# Swapping side chains on a nanobody against a flavodoxin domain

The starting design is a 119-residue nanobody, modelled with its CDR2 and CDR3 loops resting against a flavodoxin domain-containing protein from a Candidatus Aminicenantes bacterium.

Target: MRRRDFFKTSLLAGGSLILAEKSYGLKFFPHPSKHKWAVIFGTRYGSNRDAAIWISEGMGAVADVFDARENPDLSSFDYLIIGSGIYYGRIAEPLEALIKRNVSLFSKKVKAVFVVCGAGGTERANQYLDQLAKLCEAEPAAKRSFPGRITKRLLSPEDFKLLEEFYKKRNQPFEDYDNLIRKDCLQFGEEILKKVSG

Starting nanobody: QVKLEESGGGLVQAGRSLRLSCAASEHTDSLALVGWFRQAPGKERESVAVIIPGLGKTSYADSVKGRFTISRDNAKKTLYLQMNSLKPEDTAVYYCAAKRLIGRNSFSWGQGTQVTVSS

Predicted structure:
Amino acid sequence: MRRRDFFKTSLLAGGSLILAEKSYGLKFFPHPSKHKWAVIFGTRYGSNRDAAIWISEGMGAVADVFDARENPDLSSFDYLIIGSGIYYGRIAEPLEALIKRNVSLFSKKVKAVFVVCGAGGTERANQYLDQLAKLCEAEPAAKRSFPGRITKRLLSPEDFKLLEEFYKKRNQPFEDYDNLIRKDCLQFGEEILKKVSG
Amino acid sequence: QVKLEESGGGLVQAGRSLRLSCAASEHTDSLALVGWFRQAPGKERESVAVIIPGLGKTSYADSVKGRFTISRDNAKKTLYLQMNSLKPEDTAVYYCAAKRLIGRNSFSWGQGTQVTVSS
Repeated sequence: MRRRDFFKTSLLAGGSLILAEKSYGLKFFPHPSKHKWAVIFGTRYGSNRDAAIWISEGMGAVADVFDARENPDLSSFDYLIIGSGIYYGRIAEPLEALIKRNVSLFSKKVKAVFVVCGAGGTERANQYLDQLAKLCEAEPAAKRSFPGRITKRLLSPEDFKLLEEFYKKRNQPFEDYDNLIRKDCLQFGEEILKKVSG
Repeated sequence: QVKLEESGGGLVQAGRSLRLSCAASEHTDSLALVGWFRQAPGKERESVAVIIPGLGKTSYADSVKGRFTISRDNAKKTLYLQMNSLKPEDTAVYYCAAKRLIGRNSFSWGQGTQVTVSS
């Protein structure tokens, strides 16, 4: 049975109240949330994609996950979770653009924000969480930063040069690293559900 | 879309057992959720048992805990539901379901298999 056929067949009762699902029908897990959630991420190299997926898994897979570059239509979702990498002190450009085009929607629906960056997991990253929340004109119930990762072979030539110069100036080796911990993202997903009450 | 095909339904006496299978078009470990749902005549579809592969977490409806066991064989792309101590109240069409990790709403359903439990 196709997804669209299921809705037509299973919802022949004439009331939109039945479609509002008395929380019995189409939800995953015995009722982890009565709300439709989306996670939207901005990423250059995939760390924030992985974090977004893991956050949704920690929420019991209740959230749909989107790359901001897809320019998704978010009007059908009740709650949003917004996450970005930090590039030269700024949010990923496709995500910034998506938010600016839809500020009133984001300000009403954003419940959590996250960043994956080099300073992630430390208080220094709070400035980026505040920047993202302010861009959304929202007061998220949950905020979290995560340590980042660098895979040199994936970097654009421009980013490679800038990072190489950064490490050279600090007399430190420019090496691959991965400090992004999946369990931390799963736990943040659980935290979001607890703080937003369903 | 994930393609799903159930099998193993049938008529069975109360107190007996039945095992359902679901063949998937993708490995279950690469999915955000796999599970079994059921719909009795005149009732809404309800979750029976769900696995979140990324968590290794399994959840059951209260009405089936201790009697039903969900399992999977990732290599065979197959999901199972072992149903023991069947009751007439378990009579329903049973659906396999799956959700992909990313992208717009990618929740997929099988065509369903009838389970009828006679008293």

Numbering is sequential along each chain, not an antibody scheme. All structures and binding effects here are computed rather than measured, and may be mistaken.

In the nanobody's CDR2, V50, I52, K57 and S59 gather around target F29, L55 leans on target L186, and the G54 backbone hydrogen-bonds to target R182. In CDR3, K99 forms a salt bridge with target D64, I102 nestles against target R49, I53 and V65, and G103 bonds backbone to backbone with that V65.

Each candidate swaps nanobody residues in the baseline, the best design so far.

## 1. G54D/G103I

Is G54D/G103I predicted to make the nanobody stickier? No, far less sticky.

No reliable pose emerges. Both glycines made backbone hydrogen bonds. Aspartate may be repelled by nearby target E57, and isoleucine may crowd the pairing with target V65, but neither swap is isolated.

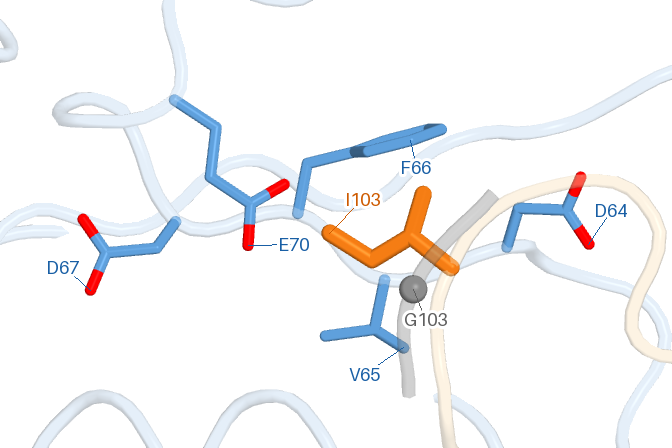
G103I laid onto the earlier pose near target D64, V65 and F66, with the old side chain gray, the new one orange and target residues blue. Here and below, any dashes link polar atoms that lie close in one sampled model; the discussion ignores those that don't recur across predictions.

## 2. G54R/K57I

Does G54R/K57I compromise predicted binding? No, it roughly matches the baseline, which stays.

In a shifted pose, R54 keeps the backbone bond and adds a salt bridge to target E57, though its charge sits near the similarly positive target R182. I57 loses the lysine's contact with target F29. Gains and losses may cancel.

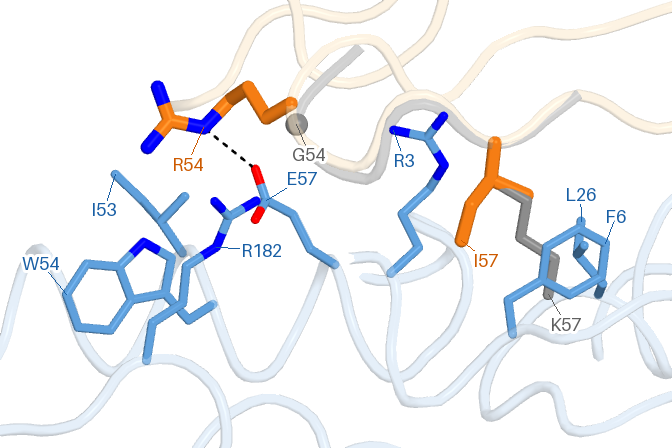
G54R/K57I near target W54, E57 and R182, with the old binder laid onto the new pose.

## 3. L33M/V50W

Is L33M/V50W a predicted improvement? No, it is a large step backward.

L33, in CDR1, only grazed target G60 and A61, while V50 lay against target F29. The candidate has no dependable pose. Tryptophan may be too large here, though methionine could also contribute.

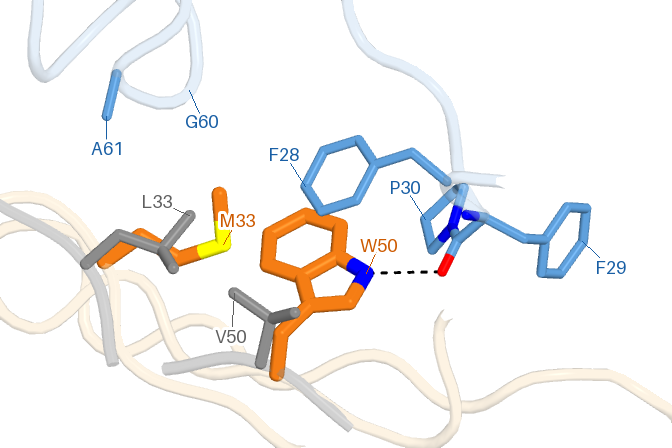
L33M/V50W near target F28, F29, P30 and A61.

## 4. G54S

Is G54S modelled as a stronger binder than the baseline, or a weaker one? A weaker one.

Its placement becomes uncertain. Since arginine fits here and keeps the backbone bond to target R182, lack of room is an unlikely explanation. Serine offers no salt bridge, but why it trails glycine is unclear.

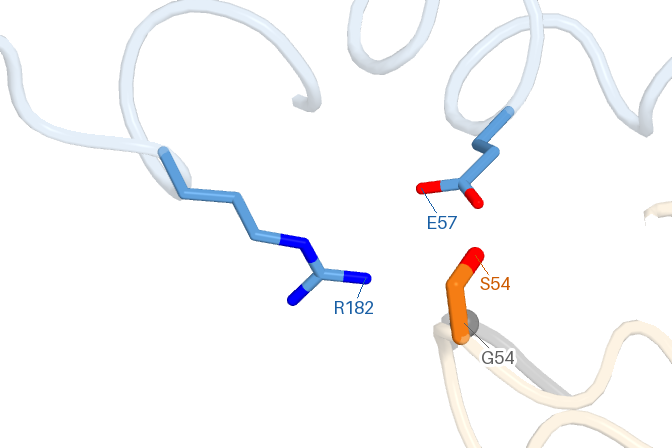
G54S laid onto the earlier pose near target E57 and R182.

## 5. N105Y/S106E

Would you agree that N105Y/S106E binds better in the model? Disagree; it binds far worse.

Neither original CDR3 residue held a steady target contact, yet the pose becomes unreliable. The contacts do not explain this; a bulky ring and a new charge might disturb the loop's shape.

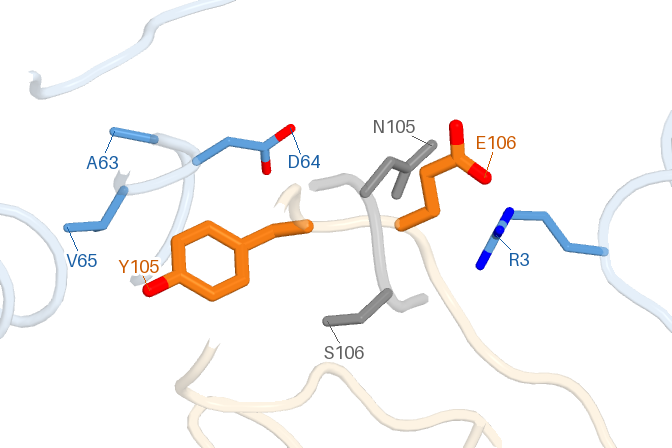
N105Y/S106E laid onto the earlier pose near target A63, D64 and V65.

## 6. L55V/N105R

Should you expect L55V/N105R to boost binding? No, expect a decline.

The pose shifts, with V55 still on target L186 and R105 finding no lasting partner, just like the asparagine. The shorter valine may cover L186 less well, but the contacts show no clear cause.

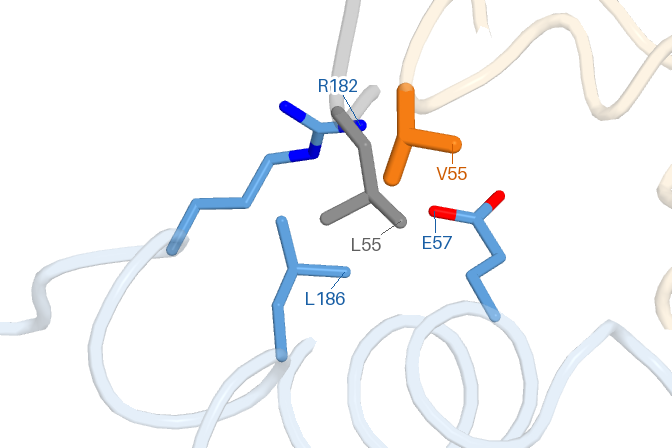
L55V near target E57, R182 and L186.

## 7. G54D/F107H

Does G54D/F107H make the modelled nanobody stickier? No, much less sticky.

The model cannot place it with confidence. F107, in CDR3, had no steady target contact to lose. Both candidates carrying D54 fare badly, consistent with repulsion from target E57, although each includes another swap.

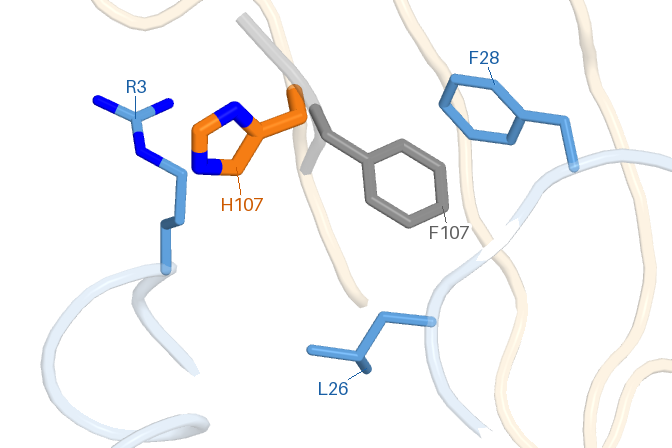
F107H laid onto the earlier pose near target R3, L26 and F28.

## 8. K57L/I102W

Is K57L/I102W expected to compromise binding? Yes, severely.

K57 lay on target F29 and I102 against target R49, I53 and V65; now no trustworthy pose remains. Tryptophan's rigid rings may overfill the latter site, though the lysine's loss could matter too.

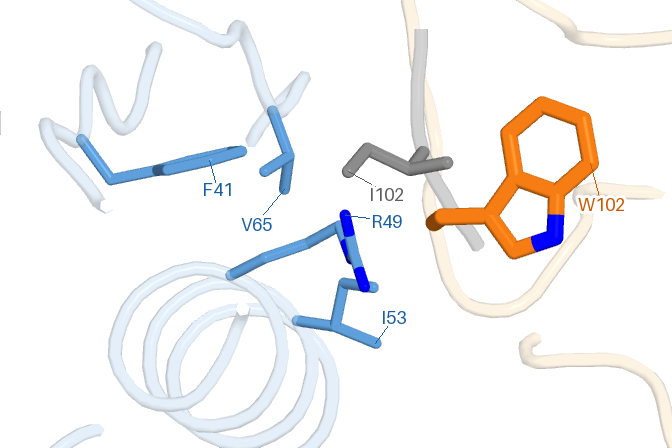
I102W near target F41, R49, I53 and V65.

## 9. K57I/F107D

Does K57I/F107D improve on the baseline's computed binding? No, it falls far behind.

Again the pose is unresolved. K57I, which replaces a partner of target F29, was tolerated alongside G54R. Either arginine compensated there, or aspartate at 107 is costly, perhaps because it brings charge near target L26 and F28.

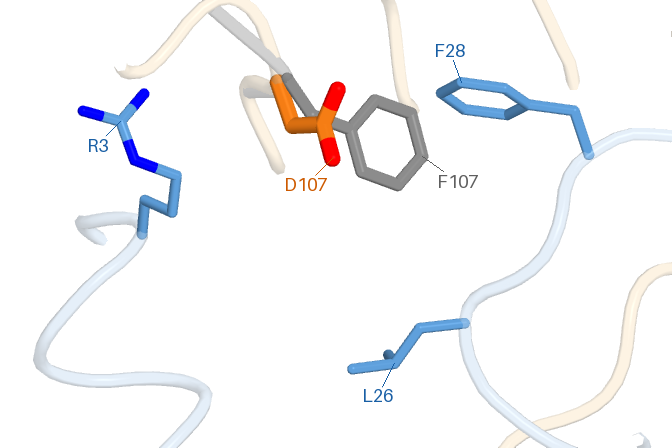
F107D laid onto the earlier pose near target R3, L26 and F28.

## 10. G54R/L55I

Which better describes G54R/L55I in the prediction, stronger or weaker? A stronger binder, and the new baseline.

R54 adds the salt bridge to target E57 while keeping the backbone bond to target R182, and I55 takes over leucine's contact with target L186. As the pose shifts, nanobody L33 and I52 settle on target A61, and framework F37 meets target L26. Unlike candidate 2, this one retains K57. The salt bridge plausibly helps, but the swaps share the credit.

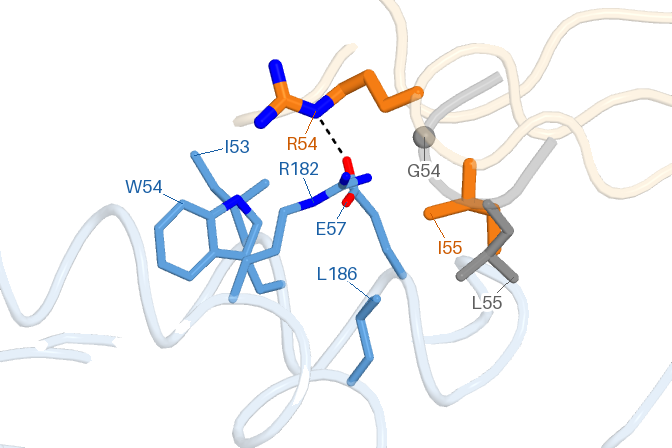
G54R/L55I near target E57, R182 and L186.

## 11. A32M

Would you agree that A32M is predicted to bind better? Agree, it does, and it joins the baseline.

This CDR1 alanine merely brushed target A61. Methionine lies against both A61 and target S56, so its longer, flexible side chain probably fills spare space. The pose adjusts, bringing nanobody L101 onto target I53 and I102 onto target F41.

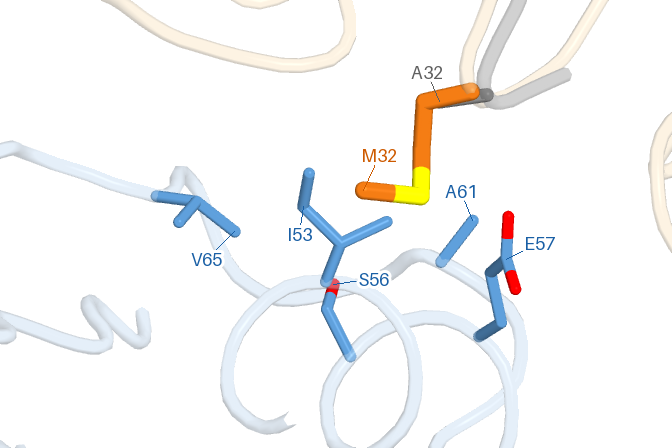
A32M near target S56, E57 and A61.

## 12. I55H/I102V

Is a boost in binding likely from I55H/I102V? No, a steep decline is predicted.

H55 leaves target E57 and L186 for target R182. The pose moves, R54 loses its salt bridge, and nanobody V50 and S59 leave target P30. V102 keeps all of isoleucine's partners, so suspicion falls on the more polar histidine, without proof.

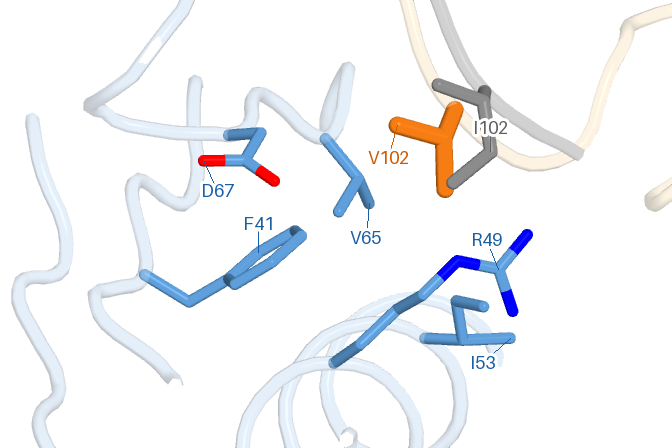
I102V near target F41, R49, I53 and V65, with the old binder laid onto the new pose.

## 13. K99M/N105H

Is the nanobody computed to be stickier with K99M/N105H? No, far less sticky.

It docks differently. K99's salt bridge to target D64 and hydrogen bond to the target A61 backbone vanish, and M99 lies on target F29 and P30. H105, replacing an asparagine that skimmed D64, hydrogen-bonds to target A61, A63 and D64. These new bonds apparently cannot replace the charged anchor.

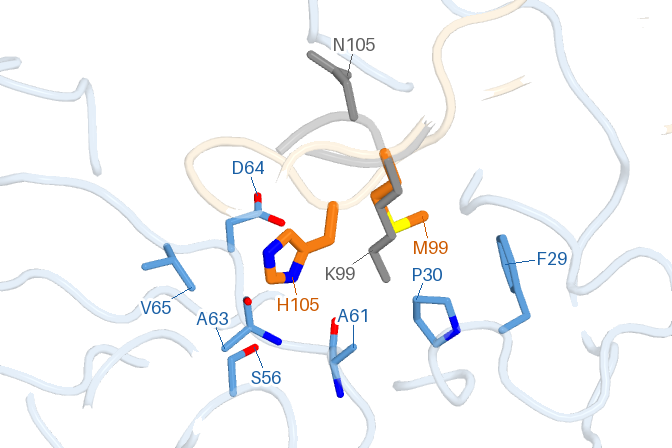
K99M/N105H near target F29, P30, A61 and D64, with the old binder laid onto the new pose.

## 14. M32P/G103F

Does M32P/G103F compromise binding in the model? Yes, heavily.

No convincing pose is found. Proline restricts the backbone and lacks methionine's reach toward target S56 and A61. Phenylalanine, like isoleucine earlier, may obstruct the backbone pairing with target V65. Either could be responsible.

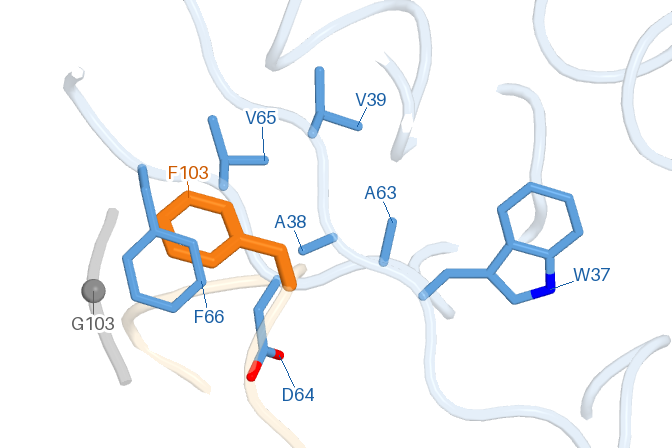
G103F laid onto the earlier pose near target D64, V65 and F66.

## 15. I102M/F107G

Is I102M/F107G an improvement in predicted binding? Yes, and it becomes the baseline.

M102 keeps target F41, R49 and V65, gives up I53, and reaches F66 and D67. G107 just brushes target L26, where phenylalanine had no steady contact. The shifted pose takes nanobody V50 and S59 off target P30. Methionine's flexibility may suit the target's strand surface, while glycine may ease the loop; their contributions cannot be separated.

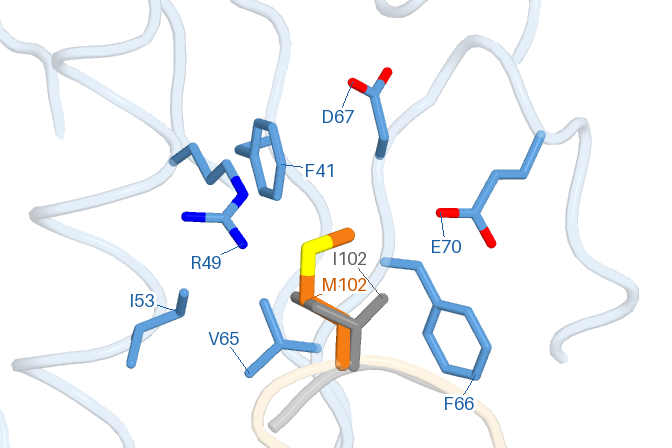
I102M near target F41, R49, V65, F66 and D67.

## 16. M32H/K57I

Does the model make M32H/K57I a stronger or a weaker binder? A much weaker one.

H32 retains target E57 but loses S56 and A61. I57 leaves target F28 and scarcely reaches target E21. Nanobody L33, F37 and V50 also lose partners as the pose shifts, despite new contacts for F37 and K99. Loosened packing in both CDR1 and CDR2 may explain the drop.

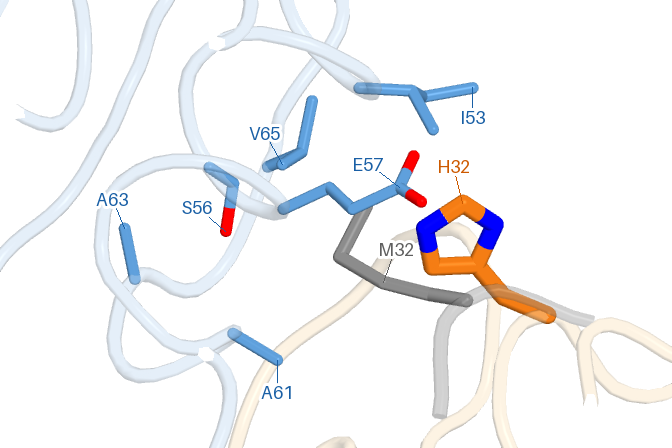
M32H near target S56, E57 and A61.

## What this target wants

The best design is candidate 15, carrying A32M/G54R/L55I/I102M/F107G. It has a confidently modelled interface and is predicted to bind far better than the start.

Final nanobody: QVKLEESGGGLVQAGRSLRLSCAASEHTDSLMLVGWFRQAPGKERESVAVIIPRIGKTSYADSVKGRFTISRDNAKKTLYLQMNSLKPEDTAVYYCAAKRLMGRNSGSWGQGTQVTVSS

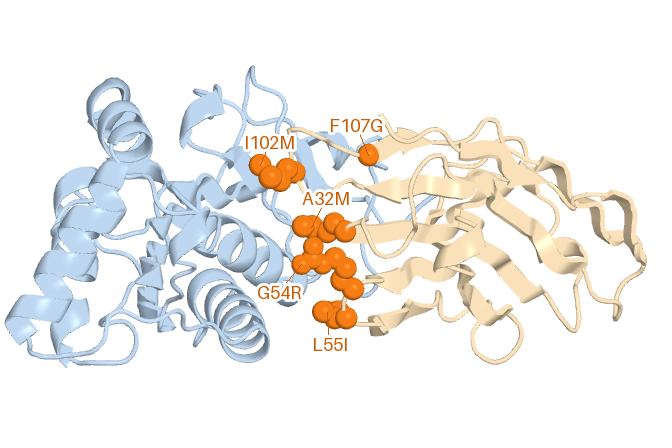
The whole final complex, target pale blue and nanobody pale orange, with side chains that differ from the start as orange spheres.

In CDR3, the predictions favor lysine at 99 for target D64, glycine at 103 for backbone pairing with target V65, and flexible methionine at 102 against target F41, R49 and F66, accompanied by glycine at 107. Nanobody R104 adds packing on target F66 and F77.

Along the target's helices, they favor methionine at 32 over S56, E57 and A61, arginine at 54 for E57, and isoleucine at 55 on L186. Only A32M shows its benefit in isolation. The hydrophobic target loop of L26, F28 and F29 is covered by nanobody L33, V50, I52, K57 and S59, with framework help from F37, S47 and W109.

The predictions disfavor serine at 54. With less certainty, because the swaps came in pairs, they also discourage aspartate at 54, tryptophan at 50 or 102, bulk at 103, histidine or proline at 32, histidine at 55, and replacing either K57 or K99.